# Side-chain edits in a minibinder against exo-alpha-sialidase

This site on an exo-alpha-sialidase from Pseudomonadota posed a problem of hydrophobic fit. Its strands and a neighbouring helix presented leucine, isoleucine, alanine and aromatic side chains, interspersed with polar and charged groups. A binder had to cover the greasy surface without crowding it or stranding a charge away from water.

Target sequence: MWIESVCCGADGQVYIGAQSGTVYRGRGDQWTMIHQGDLSLPFRDMVWFKDRVYATNDYGLWEIQDGKVRPSAEPIEITNCAGNLSVADGVMLMAGAYGAALHDGQSWSRLFSIAELARQSKA

Starting binder, 66 residues with two helices: GSLPDMRRDFRDHMAEIFDDFLRDVVAALESPDGGALDRVVEKYERIVKEKLEEHADELKEFIALQ

Computed backbone of the complex, before any changes:
Amino acid sequence: MWIESVCCGADGQVYIGAQSGTVYRGRGDQWTMIHQGDLSLPFRDMVWFKDRVYATNDYGLWEIQDGKVRPSAEPIEITNCAGNLSVADGVMLMAGAYGAALHDGQSWSRLFSIAELARQSKA
Amino acid sequence: GSLPDMRRDFRDHMAEIFDDFLRDVVAALESPDGGALDRVVEKYERIVKEKLEEHADELKEFIALQ
């Protein structure tokens, strides 16, 4: 098993992002595969924020709640900012090569866009 | 250096920048000045853009020396 990311949840569980997009959850000697990645991209960062884990890979934002791993329902303007995740004082920052977005505890907002691939392709 | 070392150093430096960015965002959200967040966003957008350009230049120089 190759580990790409690790997160300790406020639910008392440890979350491991393994190769091929697989996710394990557990503690001590008791571990469960909660997501079979099927050769998808590995989650390179994971954090616990409020009531769930947020996880990012090179192409998107995912959420883990109640042992279920699902793509985030947020629009592309937010999920394109997938990258580094950090949490402090009730807010979460997500920042990557294409921009940054802030979760203020209630909702996401895009702070800025760095990569203008859509605009450059239209020019 | 090596390509893996360059990628690690860049990632570590960006993580430090993003930690500072979050700290400044939190402070701006607590500020009574309604323009504080906009100024923080403008500052870090510039910092991140400059760092991305620097990294791209470093990569170009590494490739050219091969």

Every structure and outcome here reflects how a computational model saw the interface, and none was measured at the bench. Each trial edited the incumbent, meaning the best binder so far, and was compared with it.

Trial 1. Two edits came together, phenylalanine 18 to histidine and glutamate 45 to glutamine. The phenylalanine had rested on target Asn84 and Ala95, and the glutamate on target Phe112. The variant was predicted to bind far worse, and the model could not place it reliably. A more polar ring, a lost charge or both could have been responsible.

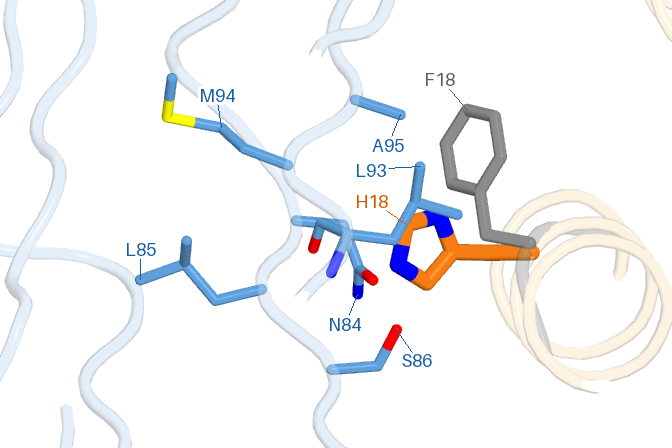
Phenylalanine 18 to histidine, overlaid on the incumbent's pose near target Asn84, Leu93 and Ala95, with the old side chain gray, the new one orange and target residues blue. Dashes in these pictures mark polar contacts in a single prediction; only those that persist from model to model count as bonds in the text.

Trial 2. Valine 25 to tyrosine changed a first-helix residue that lay against target Leu102. This design underperformed badly in silico, with no dependable binding geometry. The long phenolic side chain was probably too bulky for a space that had held a small aliphatic one.

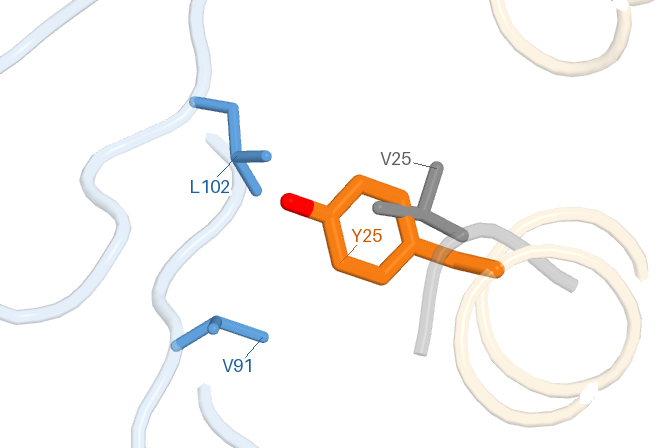
Valine 25 to tyrosine, overlaid on the incumbent's pose beside target Val91 and Leu102.

Trial 3. Tyrosine 44 to tryptophan enlarged a second-helix residue that only grazed target Phe112. The edit was predicted to be severely damaging, and the binder's placement became uncertain. So marginal a contact did not explain the loss, though the larger ring may have disturbed the binder's own packing.

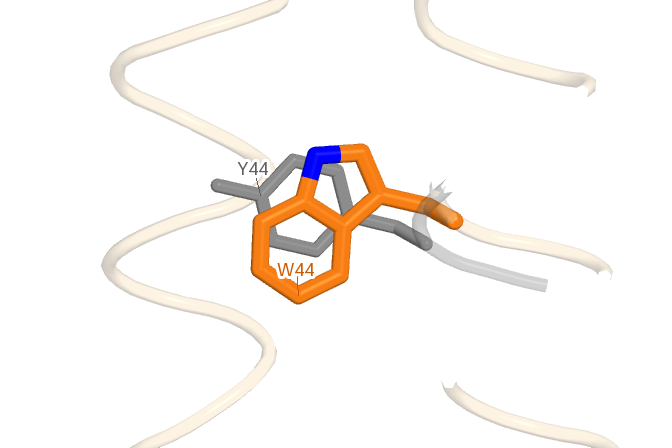
Tyrosine 44 to tryptophan, with no target residue near enough to draw.

Trial 4. Glutamate 45 to aspartate shortened the side chain lying on target Phe112 while keeping its charge. By the model, the variant was far less likely to bind, and no credible complex emerged. Charge alone was apparently insufficient, perhaps because glutamate's extra methylene supplied the reach to meet the ring.

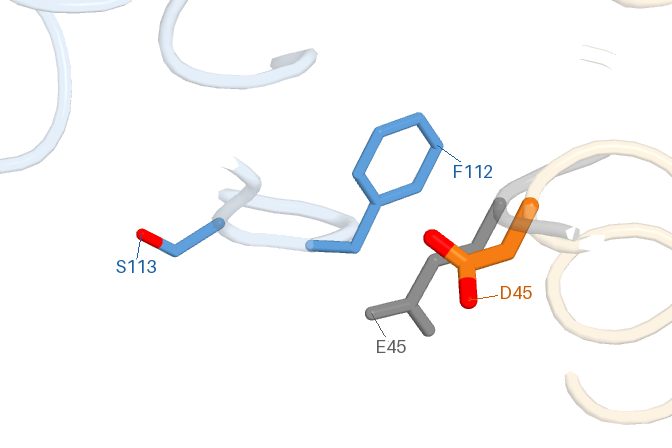
Glutamate 45 to aspartate, overlaid on the incumbent's pose by target Phe112 and Ser113.

Trial 5. Glutamate 45 to glutamine, now on its own, kept the length of that same neighbour of target Phe112 but removed the charge. It was expected to give a weaker binder, again without a settled pose. The penalty was milder than aspartate's, suggesting that both length and charge mattered, length more so. It was also milder than in trial 1, so the histidine had probably added harm there.

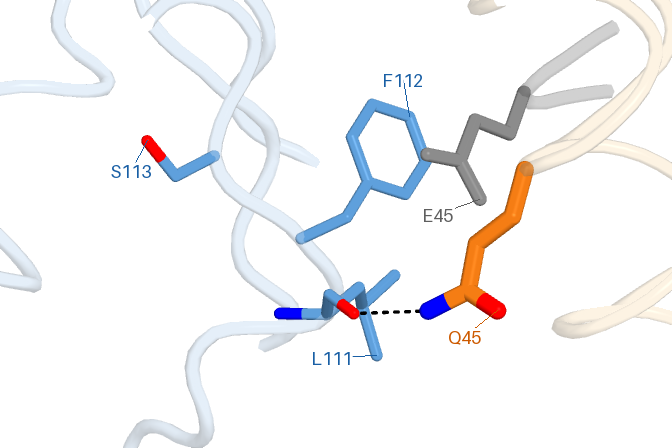
Glutamate 45 to glutamine, with target Leu111, Phe112 and Ser113.

Trial 6. Leucine 22 to aspartate replaced a side chain nestled among target Ser86, Val87, Ala88 and Leu93. Predicted binding was much worse, and the model found no convincing way to seat the binder. A carboxylate there would likely have shed its water with no positive partner to compensate.

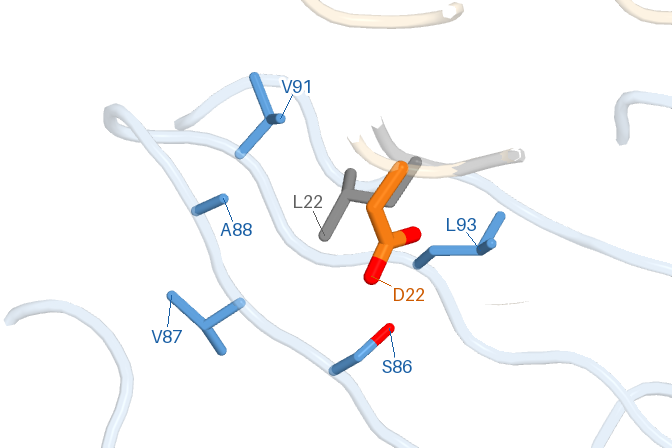
Leucine 22 to aspartate, overlaid on the incumbent's pose among target Ser86, Val87, Ala88 and Leu93.

Trial 7. Valine 25 to isoleucine added one carbon to the residue touching target Leu102. The variant far outperformed the starting design in silico and became the incumbent. Binder Ile25 kept the same partner, while binder Arg11 came close to target Arg44, a like-charge pairing unlikely to help. The contacts alone did not account for so large a gain. Plausibly, isoleucine filled the space more snugly than valine, where tyrosine had overfilled it.

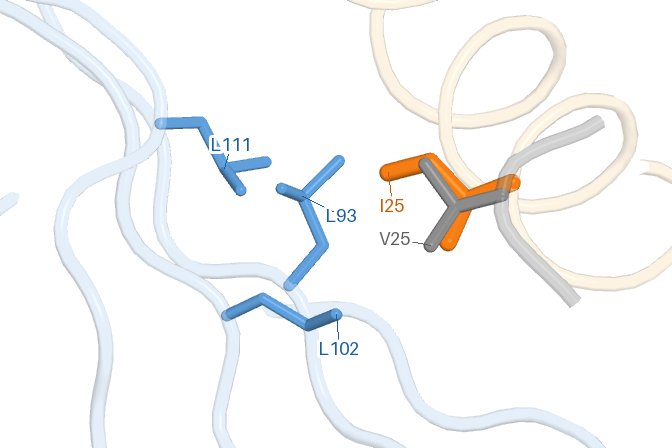
Valine 25 to isoleucine, with target Leu93, Leu102 and Leu111.

Trial 8. Alanine 15 to threonine put a hydroxyl and a methyl on a residue that brushed target Asn84. The edit was predicted to be tolerated, without advantage, and was not kept. Threonine made the same glancing contact, suggesting that there was room but little for its extra atoms to engage.

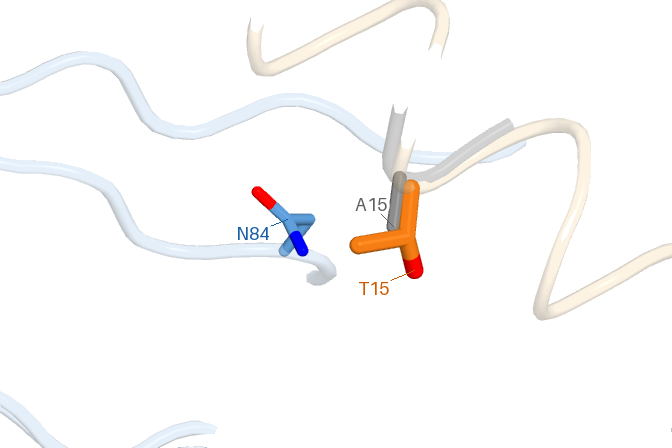
Alanine 15 to threonine, beside target Asn84.

Trial 9. Tyrosine 44 to histidine placed a smaller ring at the position skimming target Phe112. The model rated this variant much less likely to bind and left its orientation unresolved. With both a larger and a smaller ring disfavored, tyrosine may have been supporting the binder's own shape, since its target contact offered little explanation.

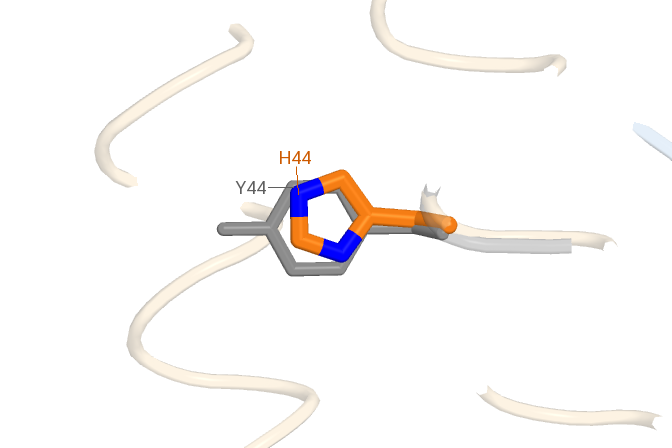
Tyrosine 44 to histidine, with no target residue within drawing distance.

Trial 10. Aspartate 19 to glycine removed a side chain in light contact with target Ser86. The design was predicted to bind worse. Glycine made no consistent contact with the target, and its flexibility may also have loosened the first helix in the middle of its binding face.

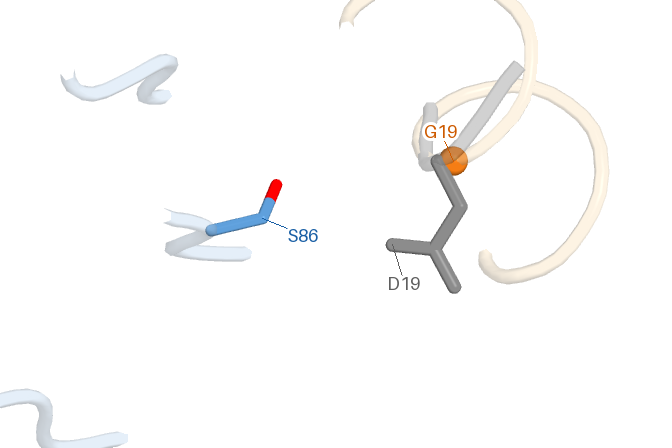
Aspartate 19 to glycine, next to target Ser86.

Trial 11. Leucine 22 to tryptophan brought an indole to the position covering target Ser86, Val87, Ala88 and Leu93. A much weaker binder was expected, and its modelled pose was unreliable. Read alongside the aspartate variant, this suggested that the patch required both hydrophobicity and roughly leucine's size.

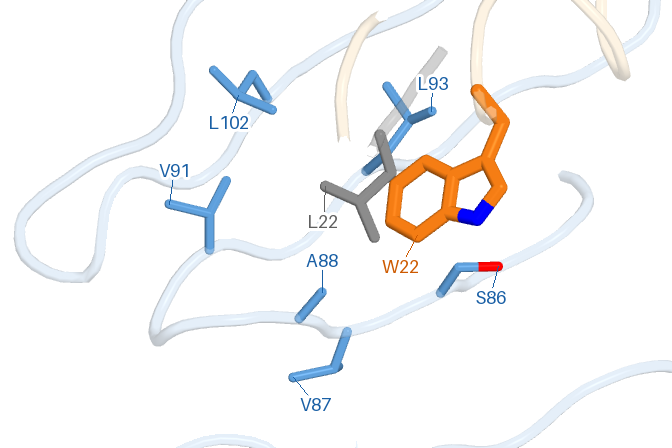
Leucine 22 to tryptophan, among target Ser86, Val87, Ala88 and Leu93.

Trial 12. Valine 26 to arginine introduced a positive charge where the binder leaned on target Asp89. This was predicted to be highly damaging. The complex was too poorly defined to show any salt bridge. Valine may have served as a compact spacer that a long, strongly hydrated side chain could not replace, even beside an opposite charge.

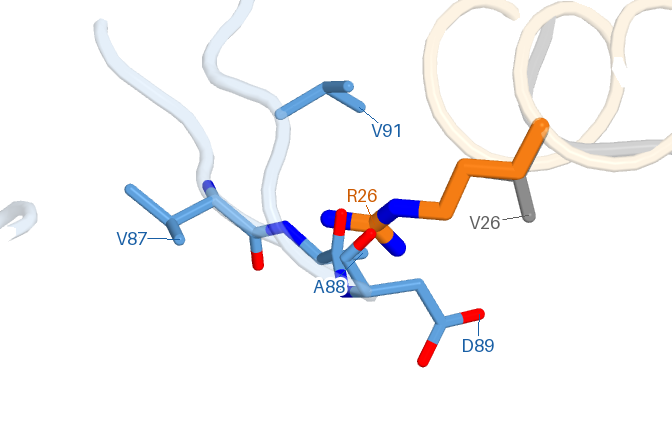
Valine 26 to arginine, overlaid on the incumbent's pose near target Ala88, Asp89 and Val91.

Trial 13. Phenylalanine 18 to alanine was paired with lysine 60 to aspartate. The ring had sat on target Asn84 and Ala95, whereas the lysine had no lasting target contact. The pair was predicted to bind far better, and both edits joined Ile25 in the incumbent. Binder Ala18 only grazed target Asn84, Ser86 and Leu93, and binder Asp60 formed a salt bridge with target Lys122. The pose shifted, bringing binder Arg7, Phe10 and Met14 onto target Tyr98, Ala97 and Ala95, respectively, while binder Val41 left target Phe112. Removing the ring, which histidine had not done, may have let the first helix settle as the charge reversal anchored the second. Neither edit was tried alone, so the credit could not be divided.

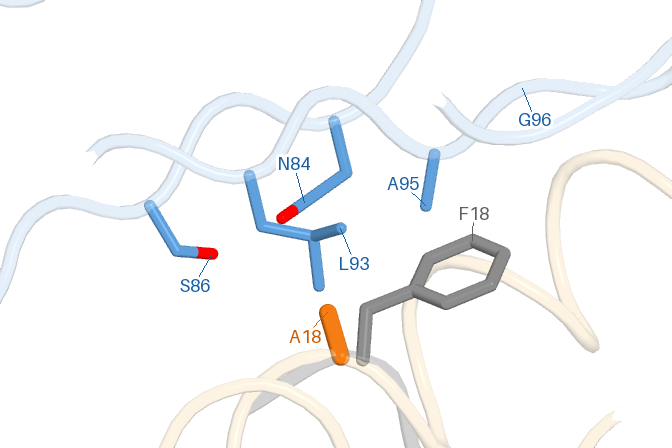
Phenylalanine 18 to alanine, with target Asn84, Ser86, Leu93 and Ala95.

Trial 14. Phenylalanine 10 to methionine exchanged the ring now resting on target Ala97 for a flexible chain. The edit was predicted to be advantageous and was carried forward. Binder Met10 kept that contact and also reached target Ile114, against which binder Met14, Val48 and Leu52 now packed as well. The unbranched side chain probably allowed both helices to close around that isoleucine.

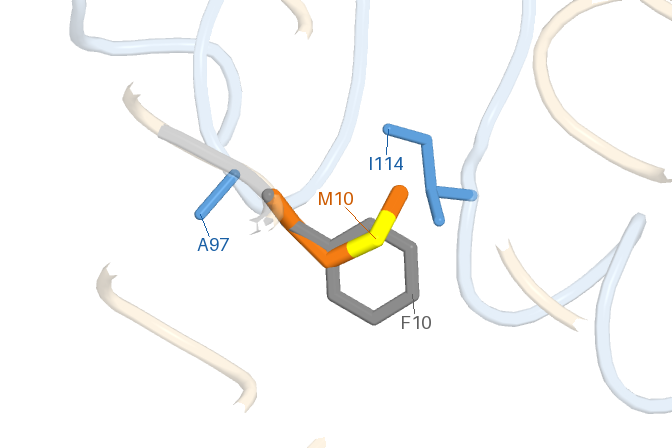
Phenylalanine 10 to methionine, beside target Ala97 and Ile114.

Trial 15. Glutamine 66 to asparagine shortened the binder's terminal residue, which hydrogen-bonded to target Asn80 and lay against target Tyr98 and Ala115. The variant performed about the same in silico, so the incumbent stood. Asparagine kept only target Tyr98 of those partners but made a backbone hydrogen bond to target Arg119, while binder Leu59 and Phe62 met target Ala118. The gains and losses seemed to cancel.

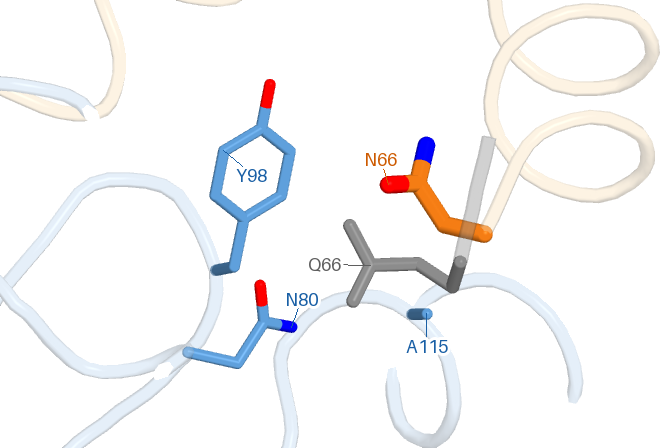
Glutamine 66 to asparagine, with target Asn80, Tyr98 and Ala115.

Trial 16. Phenylalanine 21 to aspartate altered the residue covering target Leu93, Leu111 and Phe112. The result was expected to be a far weaker binder. Aspartate found no stable partner, binder Leu22 lost target Leu93, and binder Gln66 lost its hydrogen bond to target Asn80. Binder Ala18 and Ile25 picked up target Leu93, and binder Asp19 hydrogen-bonded to target Ser86, but these apparently could not replace an aromatic ring on a hydrophobic patch.

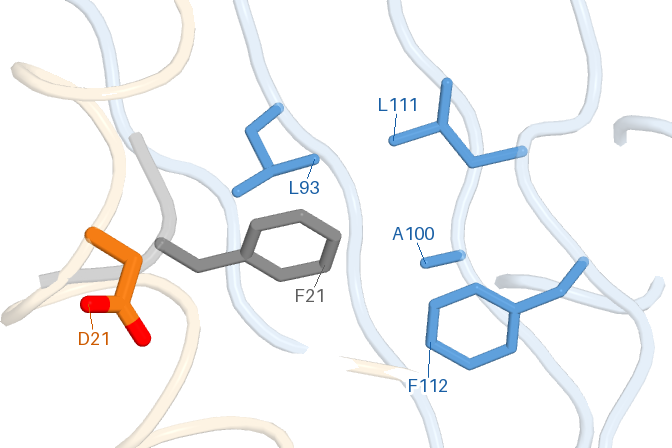
Phenylalanine 21 to aspartate, facing target Leu93, Ala100, Leu111 and Phe112.

Trial 17. Methionine 10 to tyrosine came with phenylalanine 62 to isoleucine. The methionine had touched target Ala97 and Ile114, and the phenylalanine target Tyr98 and Ile114. Together the edits underperformed the incumbent in silico. Binder Tyr10 held only target Ala97, and binder Ile62 traded target Tyr98 for Ala118 while keeping Ile114. Binder Met14, Val48 and Leu52 all lost target Ile114, although binder Arg7 gained packing and a hydrogen bond with target Tyr59, and binder Leu59 reached target Ala118. A ring at position 10 may have reopened the hydrophobic cluster, consistent with trial 14, but either edit could have contributed.

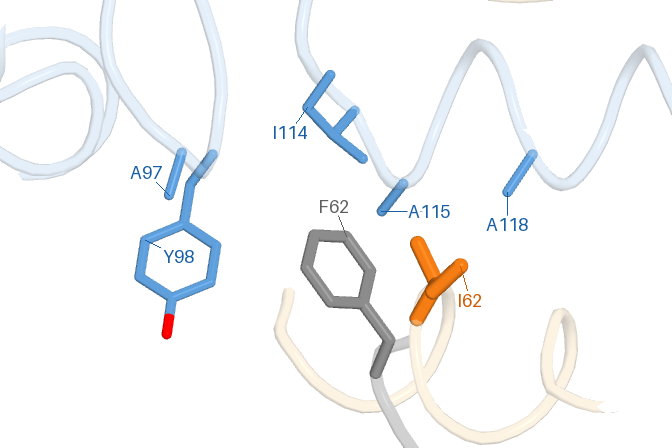
Phenylalanine 62 to isoleucine, with target Tyr98, Ile114 and Ala118.

Trial 18. Arginine 7 to isoleucine accompanied glutamine 66 to asparagine. Both old residues had touched target Tyr98, and the glutamine also engaged target Asn80 and Ala115. By the model, the variant was about as likely to bind as the incumbent, and it was not adopted. Binder Ile7 still met target Tyr98, binder Asn66 kept only target Ala115, and binder Met10 slipped off target Ile114. Arginine had perhaps contributed mainly through its aliphatic stem, which isoleucine could mimic.

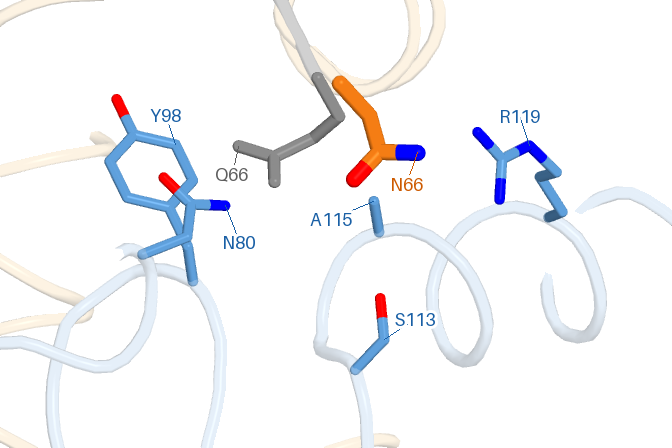
Glutamine 66 to asparagine, near target Asn80, Tyr98, Ala115 and Arg119.

The best design overall came from trial 14: GSLPDMRRDMRDHMAEIADDFLRDIVAALESPDGGALDRVVEKYERIVKEKLEEHADELDEFIALQ

It carried valine 25 to isoleucine, phenylalanine 18 to alanine, lysine 60 to aspartate and phenylalanine 10 to methionine. It was predicted to bind far better than the start, with a confidently modelled interface.

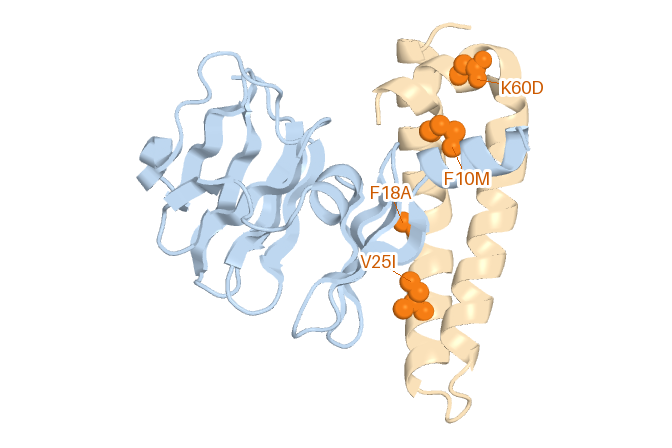
The whole final complex, with the target pale blue, the binder pale orange and side chains that differ from the start as orange spheres.

For this target, the predictions favored a closely sized hydrophobic face. Over the strands, that meant aromatic binder Phe21 on target Leu93, Leu111 and Phe112, aliphatic binder Leu22 along target Ser86 to Ala88, and binder Ile25 on target Leu102, with compact binder Val26 alongside. Around target Ile114, they favored flexible binder Met10 in a cluster with binder Met14, Val48, Leu52 and Phe62. A small residue at binder position 18 and an acid at 60, facing target Lys122, were favored as a pair. Binder Glu45 appeared to need both its length and its charge, and binder Tyr44 was best left alone despite its scant contact.

Binder positions 7, 15 and 66 accepted the substitutions tried. The predictions argued against acids at binder positions 21 and 22, bulky rings at 22 and 25, arginine at 26, and glycine within the helix at 19.